Editing an antibody Fv against a DUF2642 protein

The target is a DUF2642 domain-containing protein from Bacteroidota.

Target sequence: MDSRITLQVDTSFLEILESCLQQEAKVHLLIDENGLVRMEGLIDGIYKDASGTYIELKEGRRVVISTIVAVNGIFRPEYGEC

Starting Fv, with VH and VL each numbered sequentially: VH: QVQLKESGPGLVAPSQSLSITCTVSGFSLNLYIVNWVRQPPGKGLEWLGMIYLNGNTYYNSALKSRLSISKDNSKSQVFLKMNSLHTDDTARYYCARYENWGLAYWGQGTTLTVSS VL: DIQMTQSPASLSASVGETVTITCRASGNIFGFLAWYQQKQGKSPQLLVYYADLLEDGVPSRFSGSGSGTQYSLKINSLQPEDFGSYYCQHAFSSPLTFGGGTKLEIK

Co-folded model of the target and the binder:
Amino acid sequence: MDSRITLQVDTSFLEILESCLQQEAKVHLLIDENGLVRMEGLIDGIYKDASGTYIELKEGRRVVISTIVAVNGIFRPEYGEC
Amino acid sequence: QVQLKESGPGLVAPSQSLSITCTVSGFSLNLYIVNWVRQPPGKGLEWLGMIYLNGNTYYNSALKSRLSISKDNSKSQVFLKMNSLHTDDTARYYCARYENWGLAYWGQGTTLTVSS
Amino acid sequence: DIQMTQSPASLSASVGETVTITCRASGNIFGFLAWYQQKQGKSPQLLVYYADLLEDGVPSRFSGSGSGTQYSLKINSLQPEDFGSYYCQHAFSSPLTFGGGTKLEIK
């Protein structure tokens, strides 16, 4: 039973974000930063460091991929509960 | 540039099957969800179903037994099949790309007439 | 399944007026609601997503609002190009049901 539009187990936000970077397509994010925050923009780059994988938006905003709940309307699988 | 274009048979007899192809360009089907929507003449929009990045499909509950959505990522094509057609299946059929919690890009639609 | 009840079904208004179209969901959709405009003979076009975010290129006289089960589309200072049909759709869960539509006609 689908309660939400969710990301399937073998497709990652990283793959979607990499495609958006390569195609210069705007991303629309729902982020969990002590509550849900909406964010949008063009990706400047995708990087990995000791704290994990993150994106930088062209405005300089940094978003850690693990905090992302949805990308372009596609929720993480754990948000597909009823 | 993101584009979607539907093509189908135009005229089909009752009890036959429908097959419509949505050809997309400017994006990858393995990264976006595609929806099917229809509109009977003079009536509103009716959601038919969608196909996920991985090929999983979801359907309108009332039509589920007659619908099948599939795709070929390498050909950039999404397919809508509907069995056991009735005259009230006469409609304009659209494919649309899902994103941003809405359908941002639509094809021009293709008209299906179901008539003896 | 979540059903969308859209009202009014039709609306007559003059250029320069402000109109409001509403949608009620049969269950909480948490702001996952889109509005579409469809002009006669054309494909629908996305106006608003996530209840209140305007799609690029949509004039600022359009605005969406609402939460929970109640949502509205407001069109300030109607222009000749705004007449046509409007639909809401929720994007919370499958099926992604549309409202019944509102035909906005020139008075």

All structures and outcomes here are model predictions, and none comes from an experiment.

1. VH N54D + VH Y98I is inferior by the score to the starting design, which remains the incumbent. At the start, VH Asn54 in CDR-H2 hydrogen-bonds to target Gln8, while VH Tyr98 in CDR-H3 rests against target Ile5 and Gly73 and bonds to the latter's backbone. Aspartate lacks the amide's hydrogen-bond donor, and isoleucine has neither ring nor hydroxyl. The mutant cannot be placed reliably on the target, so either loss is only a possible cause.

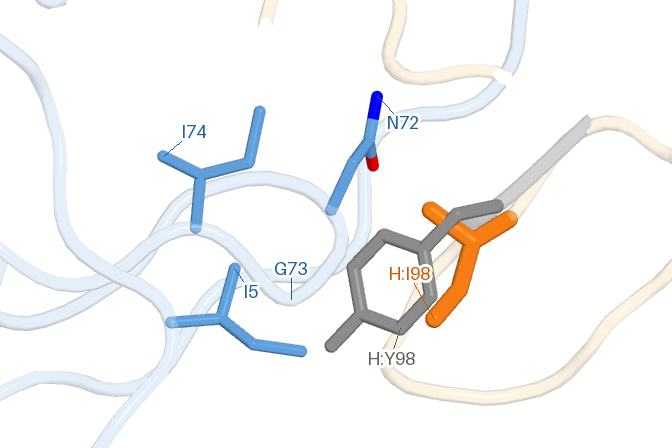
VH Y98I, overlaid on the earlier pose near target Ile5 and Gly73, with the old side chain gray, the new one orange and target residues blue. Only one of the repeated predictions is pictured each time, with dashes for its possible hydrogen bonds; the text goes by what most predictions agree on, which may be fewer bonds.

2. VH N100Y + VL S94V is predicted to boost binding and becomes the incumbent. In CDR-H3, VH Tyr100 lies against target His28 but gives up the asparagine's hydrogen bonds to that residue and the target Asn72 backbone. In CDR-L3, where serine only grazes target Asp2, VL Val94 contacts target Ser3 and pairs with it backbone to backbone. VH Asn54 also switches its hydrogen bond from target Gln8 to Asp10. Aromatic packing or a better hold on the target's N-terminus could account for the gain.

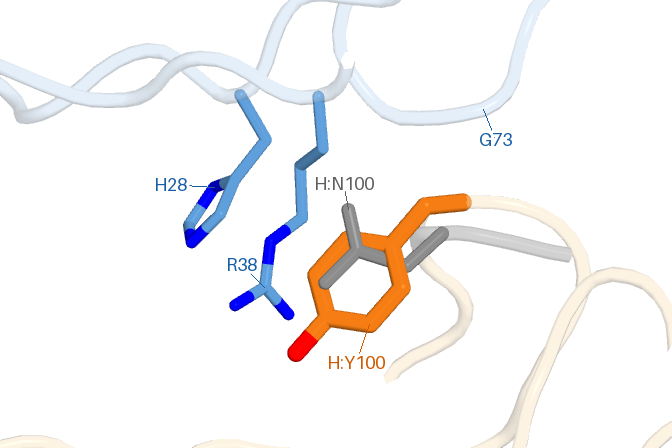
VH N100Y beside target His28, Arg38 and Gly73, with the old binder overlaid on the new pose.

3. The mutant VH Y100K + VL Y49E + VL L54F + VL F92Y is computed to be unfavorable. In the incumbent, VH Tyr100 meets target His28 and VL Phe92 in CDR-L3 meets target Arg4, whereas VL Tyr49 in the framework and VL Leu54 in CDR-L2 make no lasting contact. Replacing rings with charged side chains may be costly, but no trustworthy pose emerges to show this.

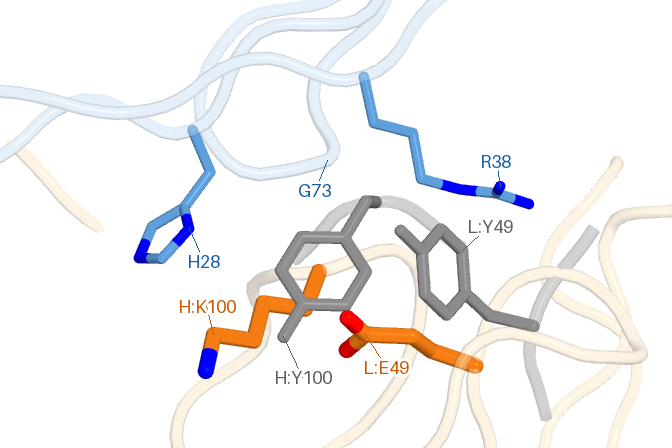
VH Y100K + VL Y49E with target His28, Arg38 and Gly73.

4. With VH Y100D + VL L96S, predicted binding diminishes. The edits remove the ring beside target His28 and the CDR-L3 leucine that touches target Ile5. Small polar side chains would offer less packing surface at both sites, although the mutant's placement is too uncertain to confirm that reading.

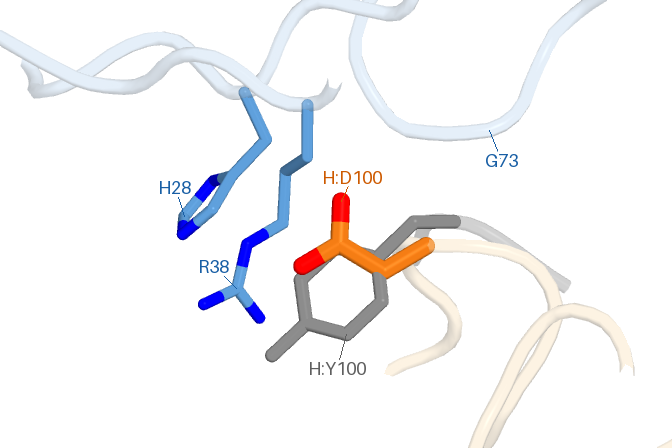
VH Y100D, overlaid on the earlier pose near target His28, Arg38 and Gly73.

5. VH L31T + VH W101F + VL F30D + VL F32M is far superior by the score, and all four edits are carried forward. In CDR-H1, VH Leu31 merely touches target Ser19 and Cys20, whereas threonine can use its hydroxyl to hydrogen-bond to that serine. In CDR-H3, VH Phe101 keeps the tryptophan's contact with target Phe75 and trades target Leu30 and Ala70 for Gly73. In CDR-L1, VL Met32 takes over the packing against target Phe75, and VL position 30 has no steady partner before or after. Elsewhere, VH Asn54 moves its hydrogen bond from target Asp10 to the Val9 backbone, VH Tyr58 bonds to target Gln8, and VH Tyr100 bonds to the target Leu29 backbone. The interface seems to settle as a whole, and no single edit can take the credit.

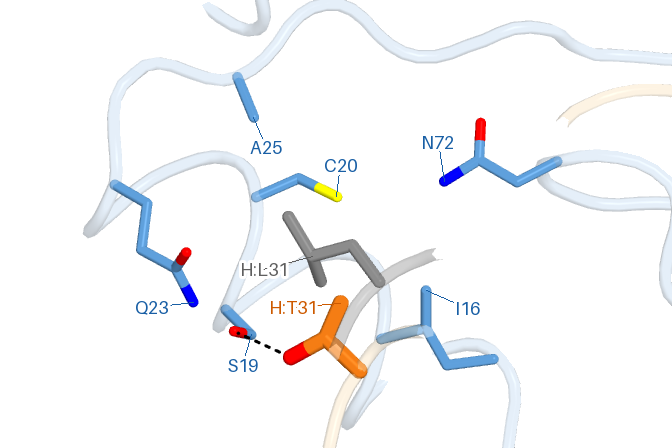
VH L31T with target Ile16, Ser19 and Cys20.

6. VH N54D + VH Y100N is inferior by the score to this new incumbent. VH Asp54 still touches target Gln8 but loses the bond to the target Val9 backbone, as expected if that bond needs a donor. VH Asn100 hydrogen-bonds to target His28 and keeps the backbone pairing with target Asn72, yet no longer reaches target Leu29. A bond to the histidine may be poor compensation for the tyrosine's broader reach.

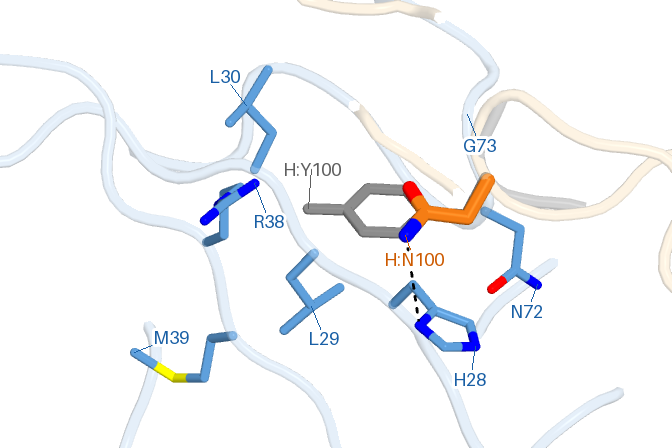
VH Y100N with target His28, Leu29 and Asn72.

7. VH F27Y + VH T31L + VL L53T + VL D56P is predicted to diminish binding sharply. VH position 27 in CDR-H1 only brushes target Gln23 with either ring. VH Leu31 spreads over target Ser19, Cys20 and Gln23 but cannot supply the threonine's hydrogen bond. In CDR-L2, VL Thr53 exchanges packing against target Arg38 for a hydrogen bond, and VL Pro56 abolishes the salt bridge to target Lys26. The bonds to the target Val9 and Leu29 backbones also disappear, so the polar losses plausibly outweigh the gains.

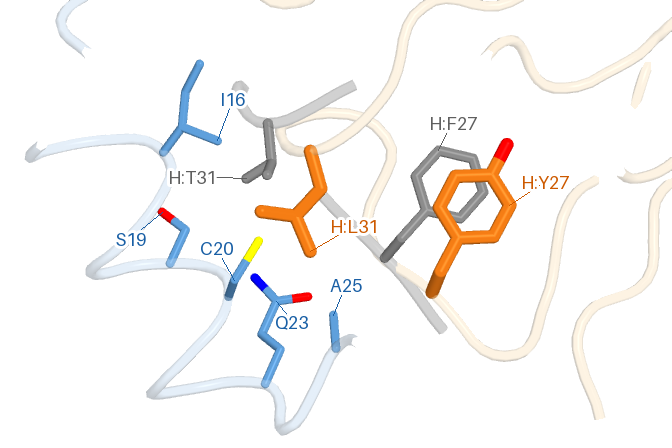
VH T31L + VH F27Y with target Ser19, Cys20 and Gln23.

8. The combination VH F27Y + VH E99D + VL D52S + VL F92I is computed to be highly unfavorable. The VH edits change little locally: VH Tyr27 stays marginal, and VH Asp99 in CDR-H3 preserves the glutamate's bond to target His28. However, VL Ser52 in CDR-L2 loses the salt bridge to target Arg38, and VL Ile92 touches target Arg4 without the earlier backbone hydrogen bond. These losses, along with the bonds to target Val9 and Leu29, are the likelier causes.

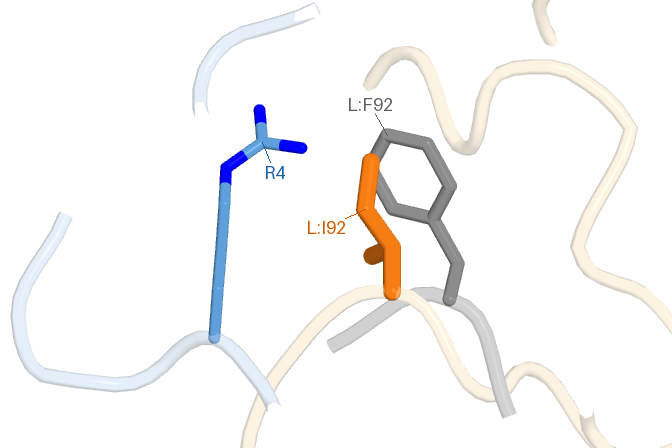
VL F92I beside target Arg4.

9. VH Y32F + VH Y52W + VH E99D + VH Y100T proves far inferior by the score. Some packing grows, as VH Phe32 in CDR-H1 settles against target Ala25 and VH Trp52 in CDR-H2 covers target Ile5 through Gln8 as well as Ile74. VH Asp99 now meets target His28 through a backbone hydrogen bond. Yet VH Thr100 retains only target His28, letting go of Leu29 and Asn72, and VL Asp56 comes near the like-charged target Glu40. Extra packing in CDR-H2 apparently does not offset these changes.

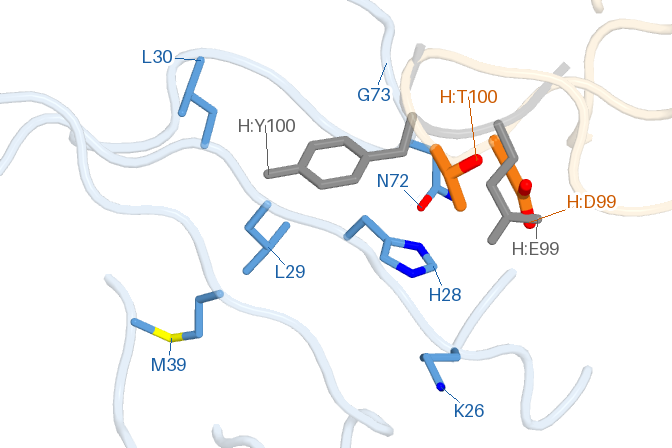
VH Y100T + VH E99D with target His28, Leu29 and Asn72.

10. For VH L53T + VH Y98L, predicted binding diminishes greatly. The incumbent sets VH Leu53 of CDR-H2 against Ile16 on a target helix, a hydrophobic pairing that the smaller, polar threonine should suit less well. A leucine side chain at VH position 98 cannot hydrogen-bond to the target Gly73 backbone. Both arguments rest on the old contacts, since the mutant has no dependable pose.

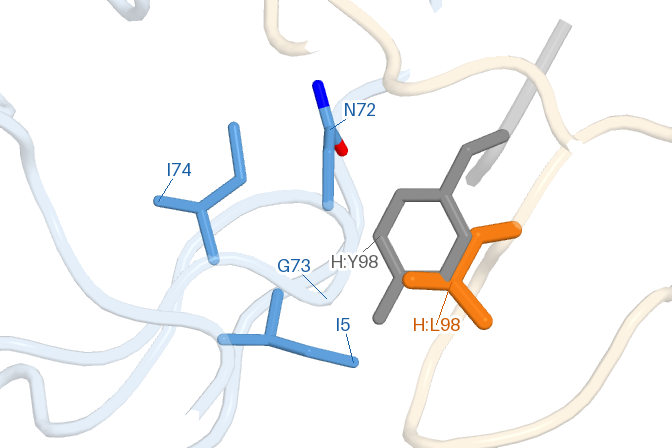
VH Y98L with target Ile5, Gly73 and Ile74.

11. VH F101Y + VL Y49V is computed to be strongly unfavorable. VH Tyr101 touches target Gly73 and Phe75 just as phenylalanine does. In this incumbent, VL Tyr49 leans on target His28 and hydrogen-bonds to target Glu40, and the short valine reaches neither. That is the most visible loss, but the bonds to the target Val9 and Leu29 backbones also vanish, and the added hydroxyl in VH may share the blame.

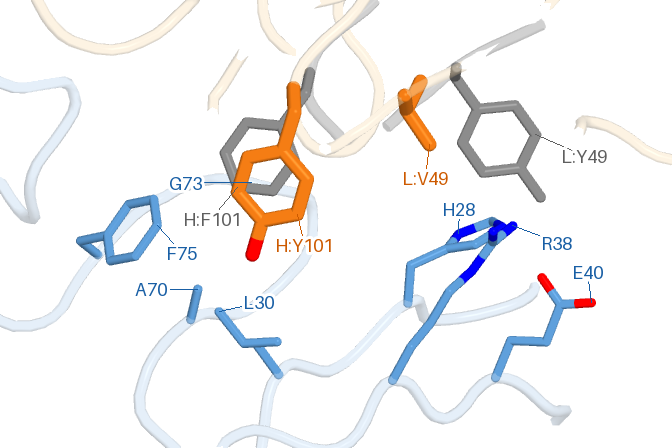
VH F101Y + VL Y49V with target His28, Glu40, Gly73 and Phe75.

12. VL M32T + VL Y49F is far inferior by the score. VL Phe49 keeps a ring against target His28 but, lacking the hydroxyl, drops the bond to target Glu40. VL Thr32 leaves target Phe75 and only skims target Arg4. The result suggests that the hydroxyl, the methionine's long nonpolar side chain, or both are valuable.

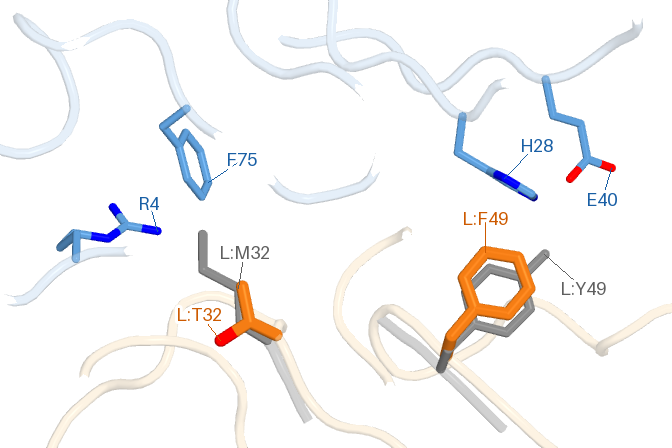
VL Y49F + VL M32T with target Arg4, His28, Glu40 and Phe75.

13. VH Y58N + VL A51T is computed to be favorable, and this mutant takes over as the incumbent. VH Asn58 in CDR-H2 gives up the tyrosine's bond to target Gln8, while VL position 51 in CDR-L2 has no steady target contact with either side chain. Nearby, VH Met50 gains packing against target Ile5 and VL Tyr49 gains a bond to target His28, though CDR-L3 loses some packing. The edited residues' own contacts do not explain the gain, which may be indirect.

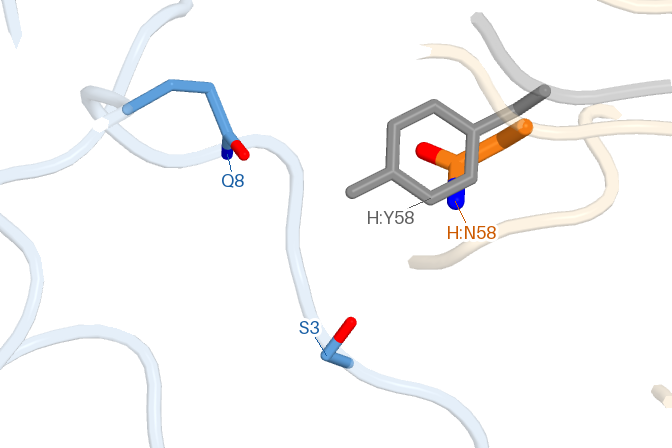
VH Y58N with target Ser3 and Gln8.

14. VH F101Q + VL L53R is predicted to diminish binding. VL Arg53 stays against target Arg38 and adds a salt bridge to target Glu40. VH Gln101, however, scarcely reaches target Gly73 and Phe75, and neighboring VH Tyr100 loses its hold on target Leu29. Losing the aromatic packing may cost more than the salt bridge returns, particularly with the new arginine beside another positive charge.

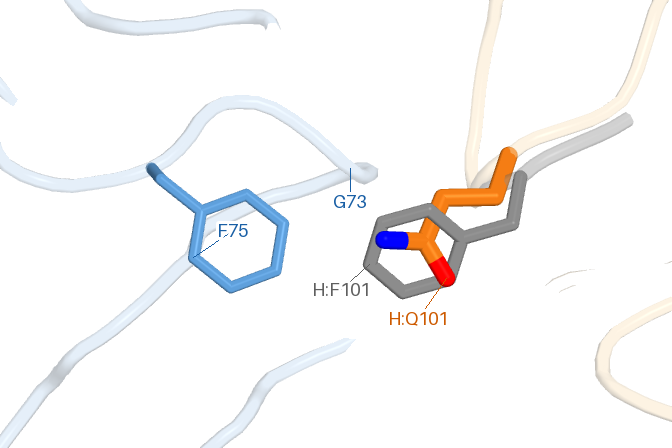
VH F101Q with target Gly73 and Phe75.

15. The pair VH Y98L + VL L53V comes out far inferior by the score. VH Leu98 loses target Gly73 altogether and hardly meets target Ile5, while VL Val53 nearly loses touch with target Arg38. The backbone pairing of VH Tyr100 with target Asn72 also breaks. Both replacements appear too short to fill the space their predecessors occupy.

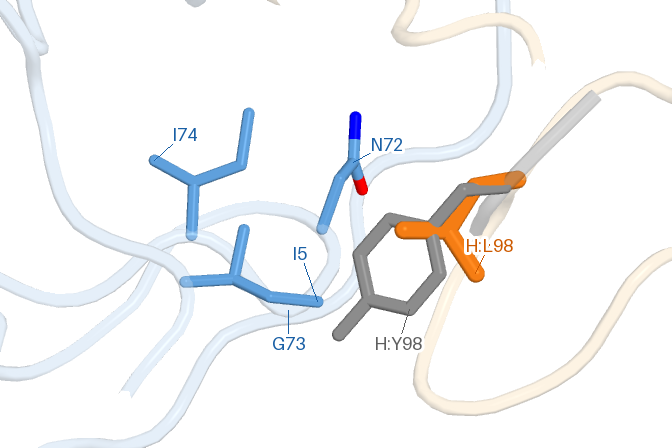
VH Y98L with target Ile5, Asn72 and Gly73.

16. VH T31L + VH N58Y + VH Y100N + VL V94S, which restores four starting residues, is computed to be very unfavorable. VH Leu31 forfeits the bond to target Ser19, and VH Asn100 bonds to target His28 but abandons Leu29. VH Tyr58 finds no steady partner this time. VL Ser94 pairs with the target Ser3 backbone just as valine does, so that bond does not require valine. The contacts point mainly to VH positions 31 and 100.

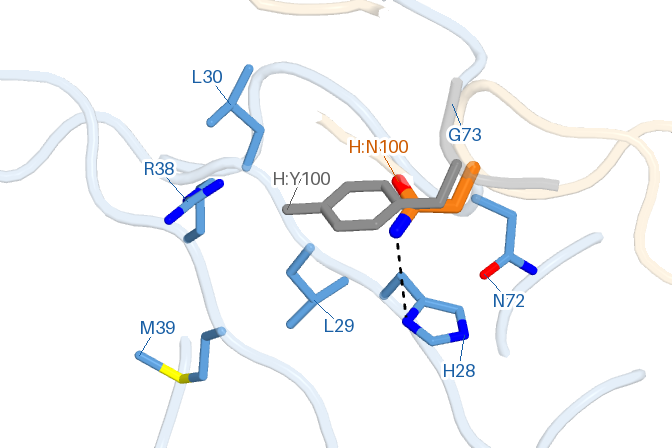
VH Y100N among target His28, Leu29 and Asn72.

17. VH Y52W + VH Y98R + VL Y49D + VL S93G is predicted to diminish binding by a wide margin. VH Trp52 extends its packing from target Gln8 to Ile5, Thr6 and Ile74, and VH Arg98 reproduces the tyrosine's contacts, though it brings a charge to a largely nonpolar spot. VL Asp49 loses target His28 and Glu40, and VL Gly93 in CDR-L3 loses target Asp2. Hydrogen bonds to target Ser19, Val9 and Asn72 go too, so the damage appears widespread.

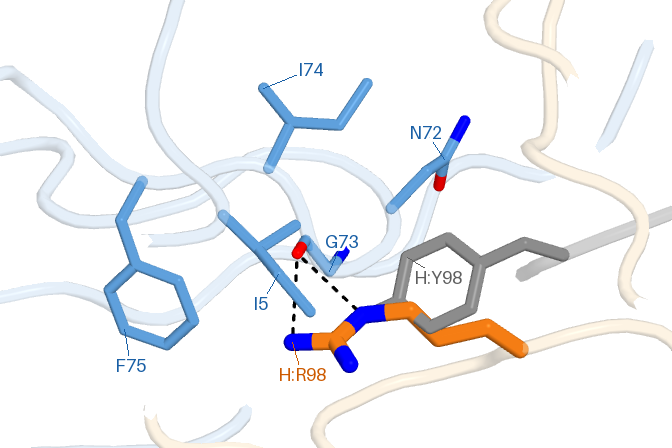
VH Y98R with target Ile5, Gly73 and Phe75.

18. VH N54D + VH Y100R is inferior by the score, and the incumbent stands. VH Asp54 again fails to bond to the target Val9 backbone. VH Arg100 maintains contact with target His28 and Asn72, but misses Leu29 and puts its positive charge near target Lys26. VL Tyr49 also slips off target His28. Repulsion and lost hydrogen bonds are both plausible causes.

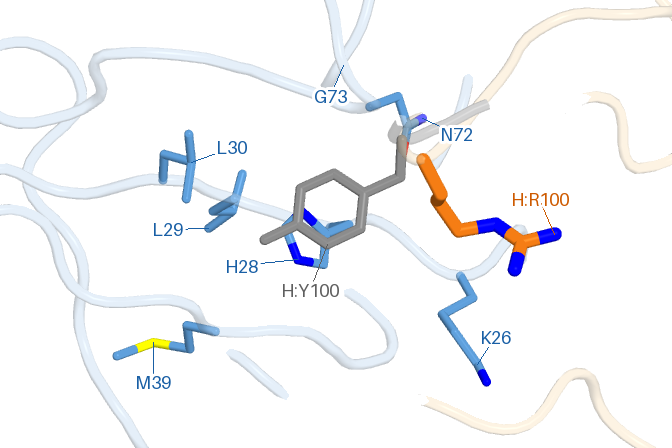
VH Y100R with target Lys26, His28, Leu29 and Asn72.

The best design overall is mutant 13, which is far superior by the score to the start and has a confidently predicted interface. It carries VH L31T + Y58N + N100Y + W101F and VL F30D + F32M + A51T + S94V.

Final sequence: VH: QVQLKESGPGLVAPSQSLSITCTVSGFSLNTYIVNWVRQPPGKGLEWLGMIYLNGNTNYNSALKSRLSISKDNSKSQVFLKMNSLHTDDTARYYCARYEYFGLAYWGQGTTLTVSS VL: DIQMTQSPASLSASVGETVTITCRASGNIDGMLAWYQQKQGKSPQLLVYYTDLLEDGVPSRFSGSGSGTQYSLKINSLQPEDFGSYYCQHAFSVPLTFGGGTKLEIK

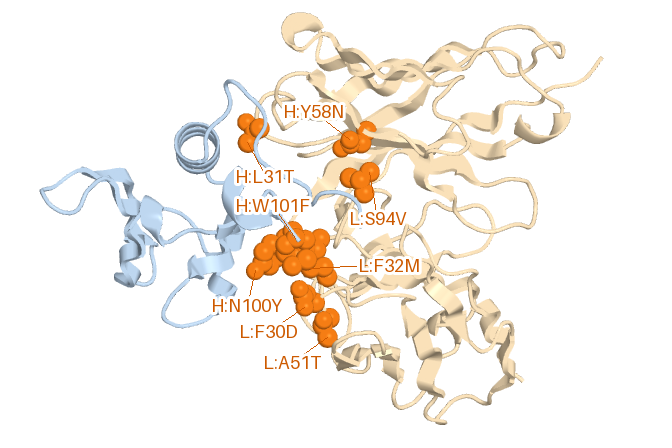
The final complex, with the target pale blue, the binder pale orange and side chains that differ from the start as orange spheres.

The predictions favor an aromatic CDR-H3 against this target, with the caution that no edit is tested alone. VH Tyr98 covers target Ile5 and bonds to the Gly73 backbone, VH Tyr100 spans target His28, Leu29 and Asn72, and VH Phe101 joins VL Met32 against target Phe75. Around this core, they favor neutral hydrogen-bonding side chains: VH Thr31 for target Ser19, VH Asn54 for the target Val9 backbone, and VL Tyr49 for target His28 and Glu40.

The favored design also meets the target's basic residues with acids, pairing VL Asp52 with target Arg38, VL Asp56 with target Lys26 and, in the final model, VL Asp30 with target Arg4. Leucines supply further packing, at VH position 53 against target Ile16, VL position 53 against target Arg38 and VL position 96 against target Ile5.

The predictions argue against shortened or charged replacements for VH Tyr98, VH Tyr100 and VL Tyr49, against aspartate at VH position 54, and against more polar side chains at VH position 101. Added bulk or a new salt bridge does not rescue the mutants that lose established contacts, and the bonds to the target Val9 and Leu29 backbones deserve particular attention, because edits elsewhere in the binder often break them.